# Mutating a minibinder against SdiA

SdiA is a LuxR-family DNA-binding transcriptional activator from Enterobacteriaceae. The site used here consisted of the edge and face of a β-sheet, together with the helices beside it.

Target sequence: MQDTDFFSWRRTMLLRFQRMEAAEEVYHEIELQAQQLEYDYYSLCVRHPVPFTRPKVAFYTNYPEAWVSYYQAKNFLAIDPVLNPENFSQGHLMWNDDLFSEAQPLWEAARAHGLRRGVTQYLMLPNRGAGLFVLFPLQHARNTHS

Starting binder, 63 residues: MSEERIREVGEALALMFFGEDIDDVDVEVESDDGDEPVVVVRSKKTGRVVRQRVKNLYVFDEN

Co-folded model of the target and the binder:
């Protein structure tokens, strides 16, 4: 299965996400599609802006617990370019050396944990708009990439 | 399942589904048979309810 089949599937799913009326449907659909397509990993990240006392980020993800723990222990949230608001207008980001040029420790650790290729798709969740964003990094384990 | 983990899942669900603070919801553990308990979160503001297994949910502070 080539990478182009994955991107075609992603475009179809984005059209479906546009029609969903509740965040619950999005979260359920992400898990079902990842299982059906046998993708190794997914992550849906939701960021709530102020007015909370301390800003928080919630992750819905099947990443290995070891990676999630390492990410937290190293405070990679603080340097993750995917969470940089300046990138939100691009619609999606391919994970590559240029994207992580100012976050090399994160990029090296991700690759060491098997996260070698990915894409982030920015979405607006149905129940809240302002200040929310969604990361949808899908990974192909063992996919050819020559 | 620890009280700390229950609170973490409750925060994640409140944020993701309702856009609300943990203080604005009630959190219960509904099932504990098996490896993945189900957490139930109810908004005090709207009465909406979400039920989710805890396995895949995390919350990080941004500082």
């Amino acid at each position: 299965m080539q990478d182009t089949d994955f991107f075609s599937w992603r475009r179809t799913m984005l059209l479906r996400f546009q029609r969903m009326e509740a965040a619950e449907e999005v979260y359920h659909e992400i898990e079902l599609q990842a299982q059906q397509l046998e993708y190794d990993y997914y992550s849906l990240c939701v960021r709530h802006p102020v007015p909370f006392t301390r800003p928080k980020v919630a992750f819905y993800t099947n990443y290995p617990e070891a990676w999630v723990s390492y990410y937290q222990a190293k405070n990679f949230l603080a340097i993750d370019p995917v969470l940089n608001p300046e990138n939100f207008s691009q619609g999606h980001l391919m994970w590559n050396d240029d994207l992580f040029s100012e976050a090399q420790p994160l990029w090296e650790a991700a690759r060491a944990h098997g996260l070698r290729r990915g894409v982030t798709q920015y979405l607006m969740l149905p129940n809240r708009g302002a200040g929310l964003f969604v990361l949808f990094p899908l990974q192909h384990a063992r996919n050819t990439h020559s | 399942m620890s009280e700390e983990r229950i609170r973490e899942v409750g925060e994640a669900l409140a944020l993701m589904f309702f856009g609300e603070d943990i203080d604005d919801v009630d959190v219960e553990v509904e099932s504990d048979d098996g490896d993945e308990p189900v957490v139930v979160v109810r908004s005090k503001k709207t009465g909406r309810v979400v039920r989710q297994r805890v396995k895949n949910l995390y919350v990080f502070d941004e500082n």

In the starting design, binder strand 4 and its flanking loops formed backbone hydrogen bonds with target P55, V57, F59 and T61. Binder helix 1 lay across the sheet and reached target E24 and Y27.

All structures and binding effects here were computed, and confirming them would take experiments. Each variant was made from, and compared with, the best design so far, called the reference. Mutations always refer to the binder.

## R48E+F60L+E62Y

Binder R48, in strand 3, had no lasting target contact. F60, in strand 4, rested against target F59, V68, Y71 and Q72, while loop residue E62 formed a salt bridge with target R47 and a backbone hydrogen bond with P55.

The combination had essentially no predicted effect on SdiA binding and was not kept. L60 retained its backbone bond to target V57 and exchanged V68 for L77. Y62 lost both polar links, but it reached target A78, and binder N63 hydrogen-bonded to target N75. Gains may have offset losses.

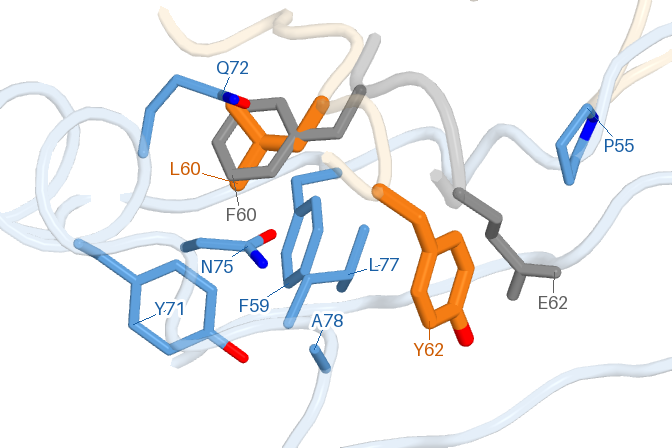
F60L and E62Y (old side chains gray, new ones orange) with target P55, F59, Y71, Q72, N75, L77 and A78 (blue). Here and below, any dashes link polar atoms that lie close in one sampled model; a bond that most other predictions lack is treated as absent in the text.

## Y58L

Binder Y58, in strand 4, paired its backbone with target F59 and lay against T61 and V68. Y58L gave a worse predicted binder and was dropped. No reliable bound arrangement emerged. Leucine may be too short to cover the patch beneath the aromatic ring.

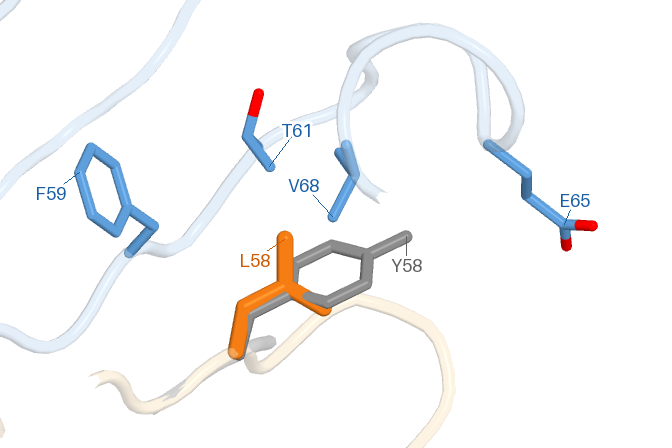
Y58L with target F59, T61, E65 and V68.

## E20R

Binder E20, in a loop, only grazed target H48. The computed effect of E20R was unfavorable for binding, so glutamate stayed. The variant could not be placed with confidence, and such a marginal original contact did not explain the loss.

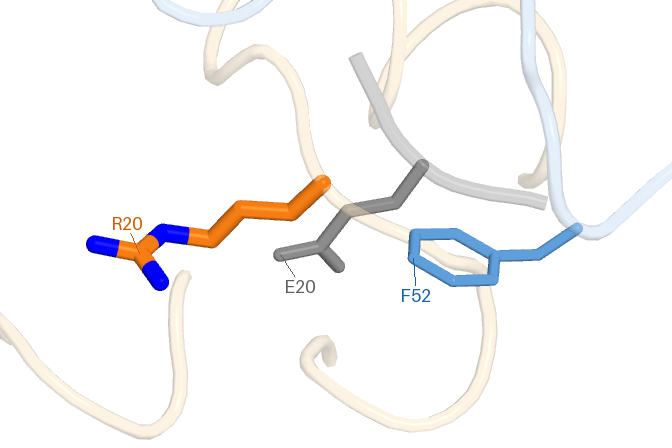
E20R with target F52.

## E8R

Binder E8 sat in helix 1 without a consistent target partner. E8R had no appreciable effect in the predictions and was set aside. Arginine found no partner either, which probably explained why the charge reversal was tolerated.

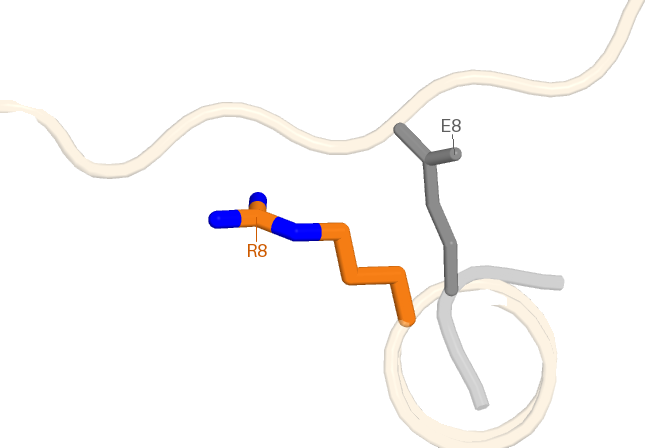
E8R, with no target residue near enough to draw.

## V50P

Binder V50, in strand 3, made no sustained contact with SdiA. V50P was modelled as a worse binder and was discarded. Its position on the target was uncertain. Proline lacks a backbone NH and restricts backbone geometry, so it may have disturbed the binder's own sheet.

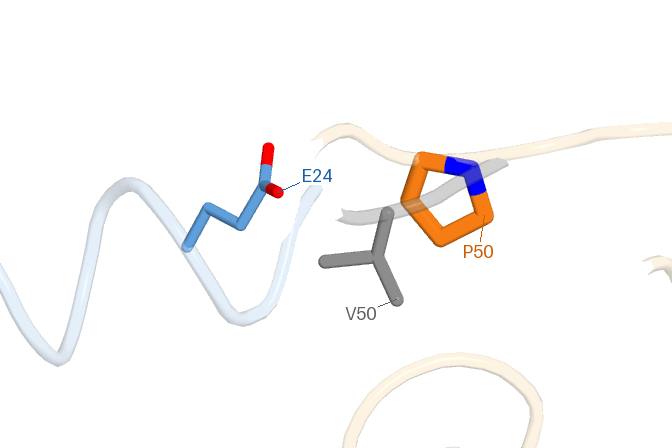
V50P with target E24.

## Y58K

This mutation put lysine in place of the binder ring that covered target T61 and V68. Its predicted effect was unfavorable for binding, and tyrosine was retained. No dependable complex was obtained. Together with Y58L, this suggested that the patch preferred a broad aromatic surface to either a branched aliphatic chain or a flexible, charged one.

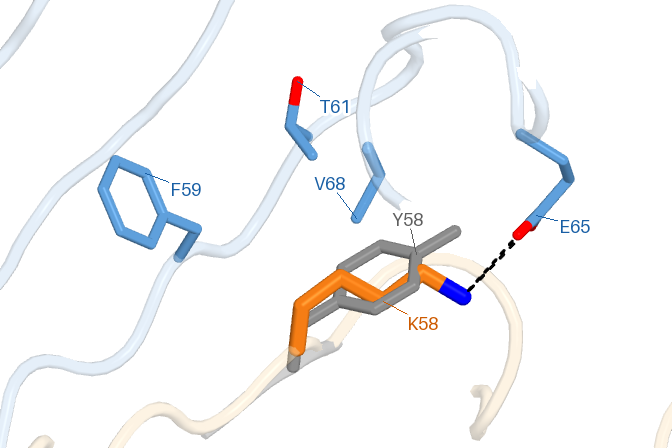
Y58K with target F59, T61, E65 and V68.

## E11Q+F17M+V50T

In binder helix 1, E11 formed a salt bridge with target K56, and F17 leaned on target E24 and Y27. Binder V50 had no regular partner. Together the mutations had little or no computed effect, and the reference stood.

Q11 still touched target K56, without the charge pairing. M17 merely brushed target A23, T50 stayed off the interface, and binder M16 lost its backbone hydrogen bond to target Y27. The contacts did not explain why these losses cost so little.

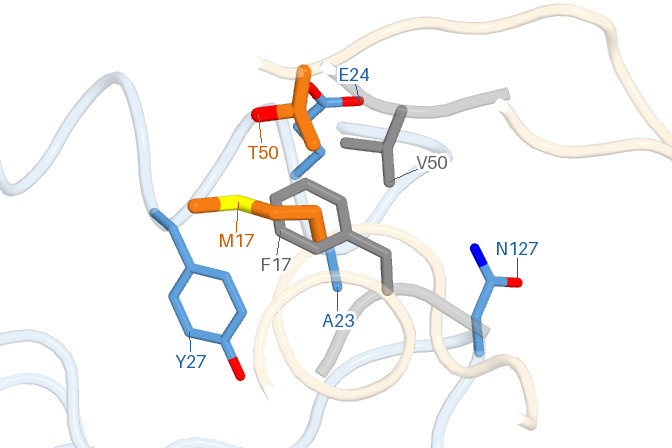
F17M and V50T with target A23, E24, Y27 and N127.

## E8R+L15I+Q52E

Binder E8 was free of stable target contacts, L15 in helix 1 nestled against target V46, H48 and A58, and Q52 in strand 3 skimmed target Y60. The variant was a better predicted binder and became the reference.

I15 kept the same partners, and E52 had no persistent contact. R8 came close to the like-charged target K56, and binder E62 lost its contact with target V57. None of this accounted for the gain. Isoleucine might have fitted the sheet more closely, but only E8R had been tested alone, with a neutral result, so no single mutation could be credited.

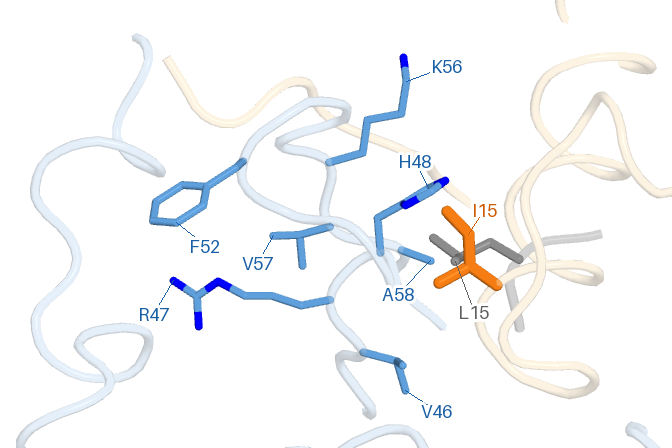
L15I with target V46, H48, K56, A58 and their neighbors.

## E11K+G19Y+N56L

Binder E11 paired with target K56, and loop residue G19 lightly touched target P49. N56, just before strand 4, contacted target Y60 and T61 and shared a backbone hydrogen bond with the latter. The modelled effect was strongly unfavorable for binding, and the variant was rejected.

It had no well-defined binding mode. Lysine at position 11 plausibly turned attraction to target K56 into repulsion, although losing the flexible glycine or the polar asparagine could also have contributed.

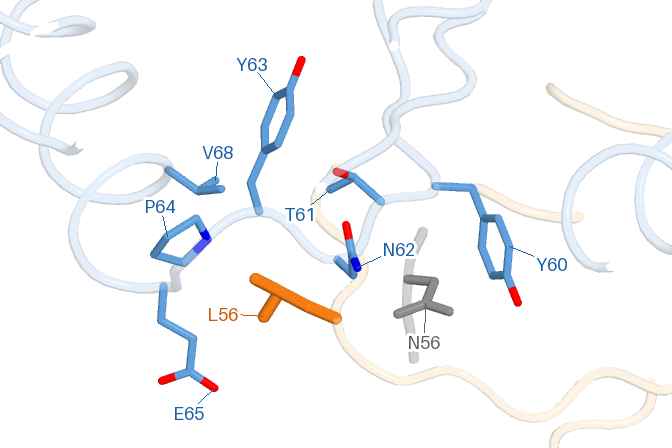
N56L with target Y60, T61 and nearby residues, including Y63 and V68.

## R8E+G19T+Y58V

Binder R8 lay near target K56, G19 grazed target P49, and Y58 covered target T61 and V68. This set was predicted to be unfavorable against SdiA and was not carried forward.

Neither E8 nor T19 held a target contact. V58 preserved the backbone bond to target F59 and touched F59 and V68, but no longer reached T61. Binder D21 also lost its hydrogen bond and packing with target H48. The smaller side chain at 58 was a plausible cause, given the earlier substitutions there, but the loop change could have mattered too.

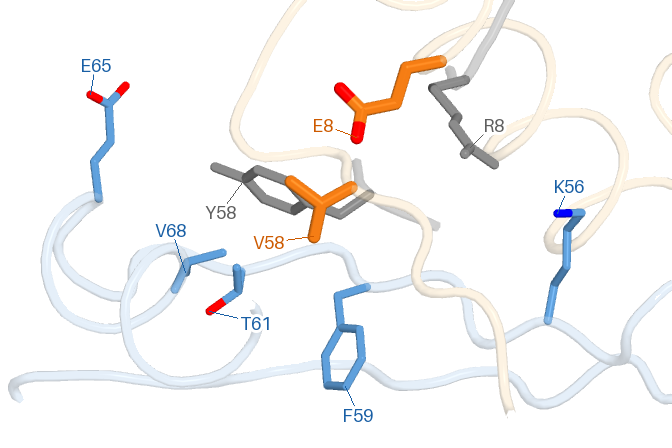
Y58V and R8E with target K56, F59, T61, E65 and V68.

## V9A

Binder V9, in helix 1, did not engage the target consistently. V9A produced a better binder in the calculations and joined the reference.

Alanine remained off the interface, but contacts shifted elsewhere. Binder I15 traded target V46 for K56, and binder E52 settled against target Y60. Packing was lost between binder D21 and target H48, and between binder N56 and target T61. The smaller side chain may have let the helix seat differently.

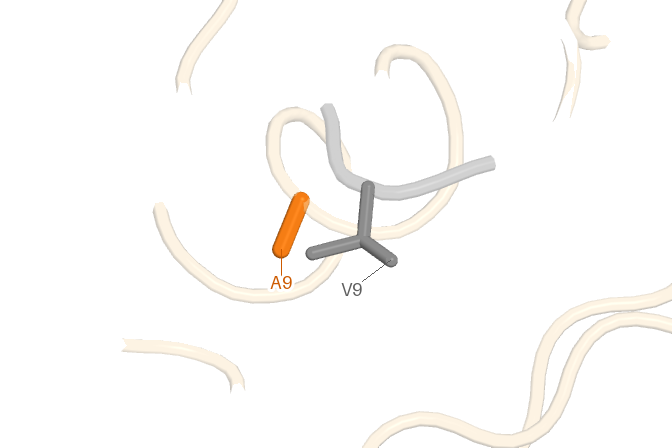
V9A, with no target residue within drawing range.

## S31D

Binder S31 occupied a loop with no lasting contact to SdiA. The expected effect of S31D was neutral for binding, and serine stayed. Aspartate made no contact either, so its charge probably faced solvent.

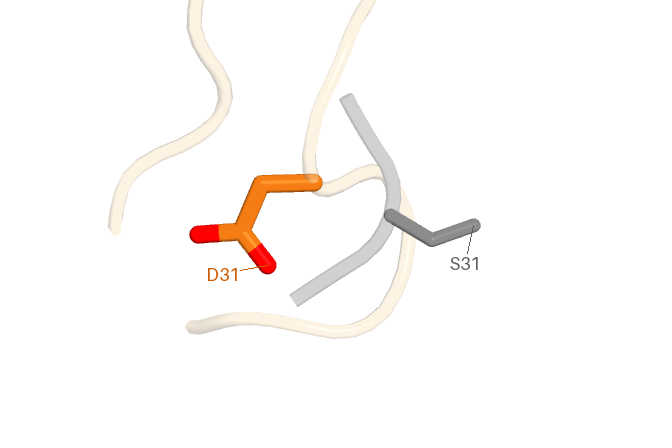
S31D, with no target residue close enough to show.

## E11R+N56S+L57F

Binder E11 held the salt bridge to target K56. N56 bonded to the backbone of target T61, and both it and L57, in strand 4, touched target Y60. The combination was computed to be highly unfavorable and was dropped.

No trustworthy placement was found. As in E11K+G19Y+N56L, a positive charge facing target K56 was a likely liability. Both variants also replaced binder N56, however, so the two explanations could not be separated, and the bulkier F57 might have added strain.

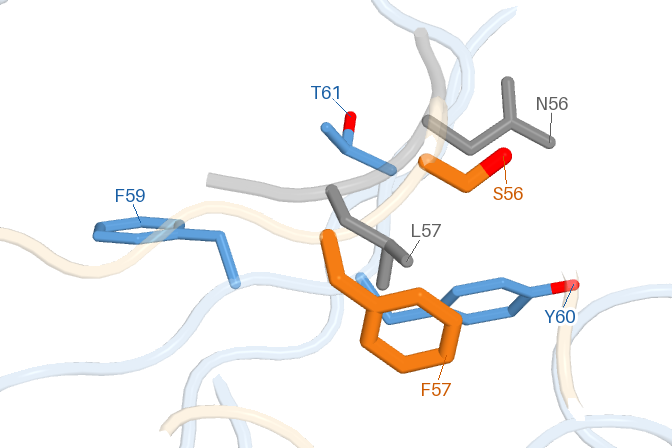
N56S and L57F with target F59, Y60 and T61.

## F17L

The ring of binder F17 rested on target E24 and Y27. F17L brought no clear change in predicted binding and was not adopted. Leucine kept both partners and added target A23, suggesting that a nonpolar side chain could serve here without being aromatic.

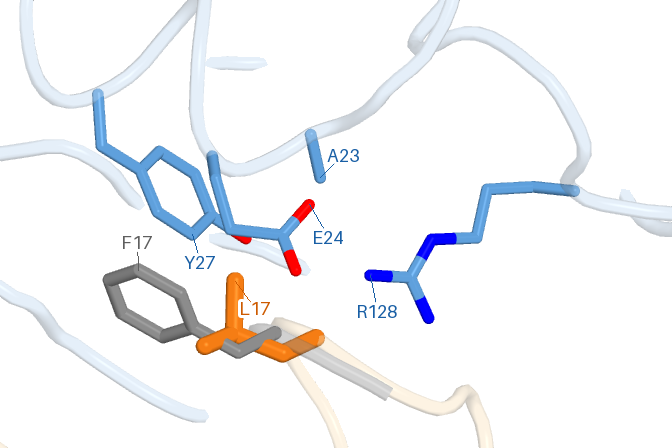
F17L with target A23, E24, Y27 and R128.

## R53P

Binder R53, in strand 3, had no steady partner on SdiA. The predicted effect of R53P was favorable for binding, and it entered the reference.

Proline also stayed clear of the target, so its contacts offered no explanation. It may have stiffened the backbone leading toward strand 4 in a suitable shape. The contrast with V50P suggested that proline's effect depended on its exact place in the strand.

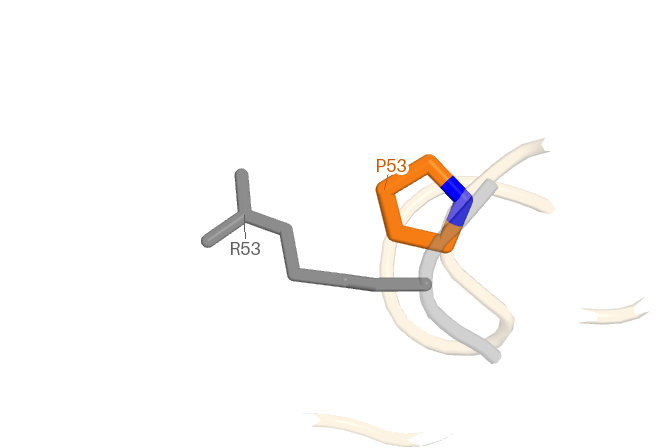
R53P, with no target residue near enough to appear.

## S31D on the R53P background

Binder S31 still lacked a regular target contact in the updated reference. S31D again had no notable computed effect and was left out. Aspartate remained unengaged, consistent with a loop position outside the interface.

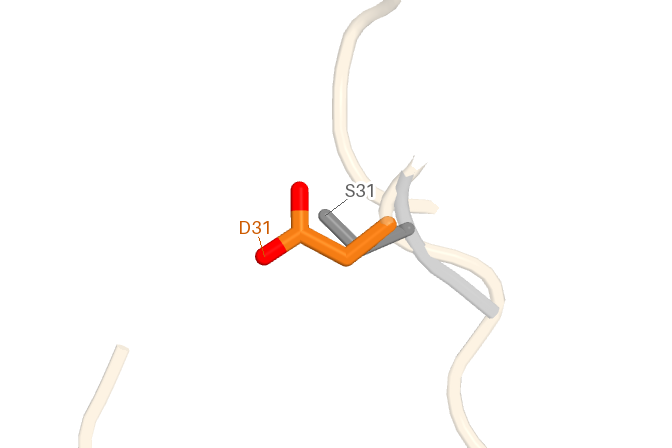
S31D, with no target residue close enough to draw.

## F17K

In this reference, binder F17 lay against target E24, Y27 and Y60, and its backbone hydrogen-bonded to target R128. F17K was a worse predicted binder, so phenylalanine remained.

Lysine still touched target E24 and Y27, but formed no salt bridge and lost Y60. The backbone bonds from binder positions 16 and 17 to target R128 disappeared, and binder E52 came near the like-charged target E31. Since leucine had been tolerated, as had methionine in combination, the likely problem was a charge where nonpolar packing was preferred.

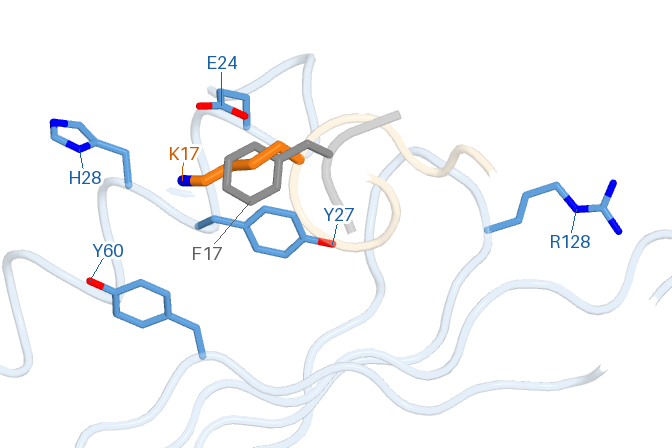
F17K with target E24, Y27, H28, Y60 and R128.

## G19W+Y58V+F60G

Binder G19 made glancing contact with target H48 and R128. Y58 covered target T61 and V68, while F60 sat among target F59, V68, Y71, Q72 and L77. The modelled effect was very unfavorable for binding, and the reference was unchanged.

The variant's bound position could not be established. Removing both rings probably stripped much of the packing from strand 4, and glycine may have loosened the strand itself. A bulky tryptophan in the loop could have contributed as well.

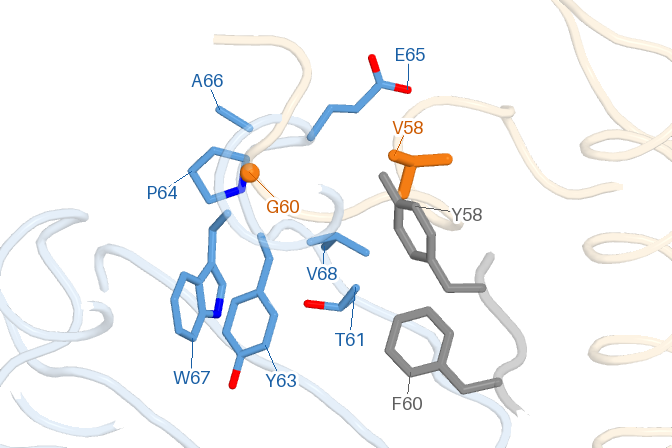
F60G and Y58V, laid onto the reference's pose, with target T61, Y63, P64, E65, A66, W67 and V68.

## E8R+V9A+L15I+Q52E+R53P

The best design overall carried these five mutations. It was predicted to bind far better than the start, and its interface was modelled with confidence.

Final binder: MSEERIRRAGEALAIMFFGEDIDDVDVEVESDDGDEPVVVVRSKKTGRVVREPVKNLYVFDEN

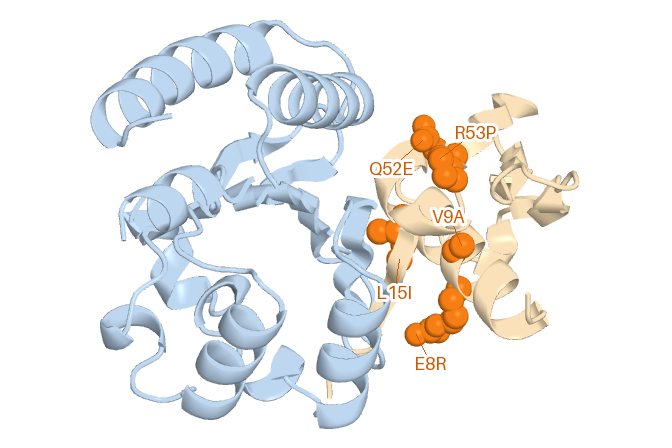
The whole final complex, with the target pale blue, the binder pale orange and side chains that differ from the start as orange spheres.

## What SdiA wanted from a binder

The predictions favored a strand paired with the target's sheet edge from P55 to T61, with large side chains reaching toward the adjacent helix. Tyrosine was preferred at binder position 58, over target T61 and V68. Position 60 suited a bulky hydrophobic residue: phenylalanine, or leucine in one neutral combination.

On helix 1, the predictions favored nonpolar residues at positions 15 to 17, covering the sheet face and target Y27. Binder M16 was central to this patch but was never varied, and position 17 accepted phenylalanine or leucine. Around this core, binder E11 and D61 paired with target K56, and binder E62 with target R47, although the bridges from E11 and E62 each disappeared in a neutral combination. In the final model, binder E52 also hydrogen-bonded to target H28 and Y60, and binder R48 paired with target E24. Away from the interface, A9 and P53 each improved predicted binding, presumably by shaping the binder.

The predictions argued against leucine or lysine at binder position 58, lysine at 17, arginine at 20 and proline at 50. The largest predicted losses came from combinations that either made position 11 positive while replacing N56, or removed both aromatic rings from strand 4.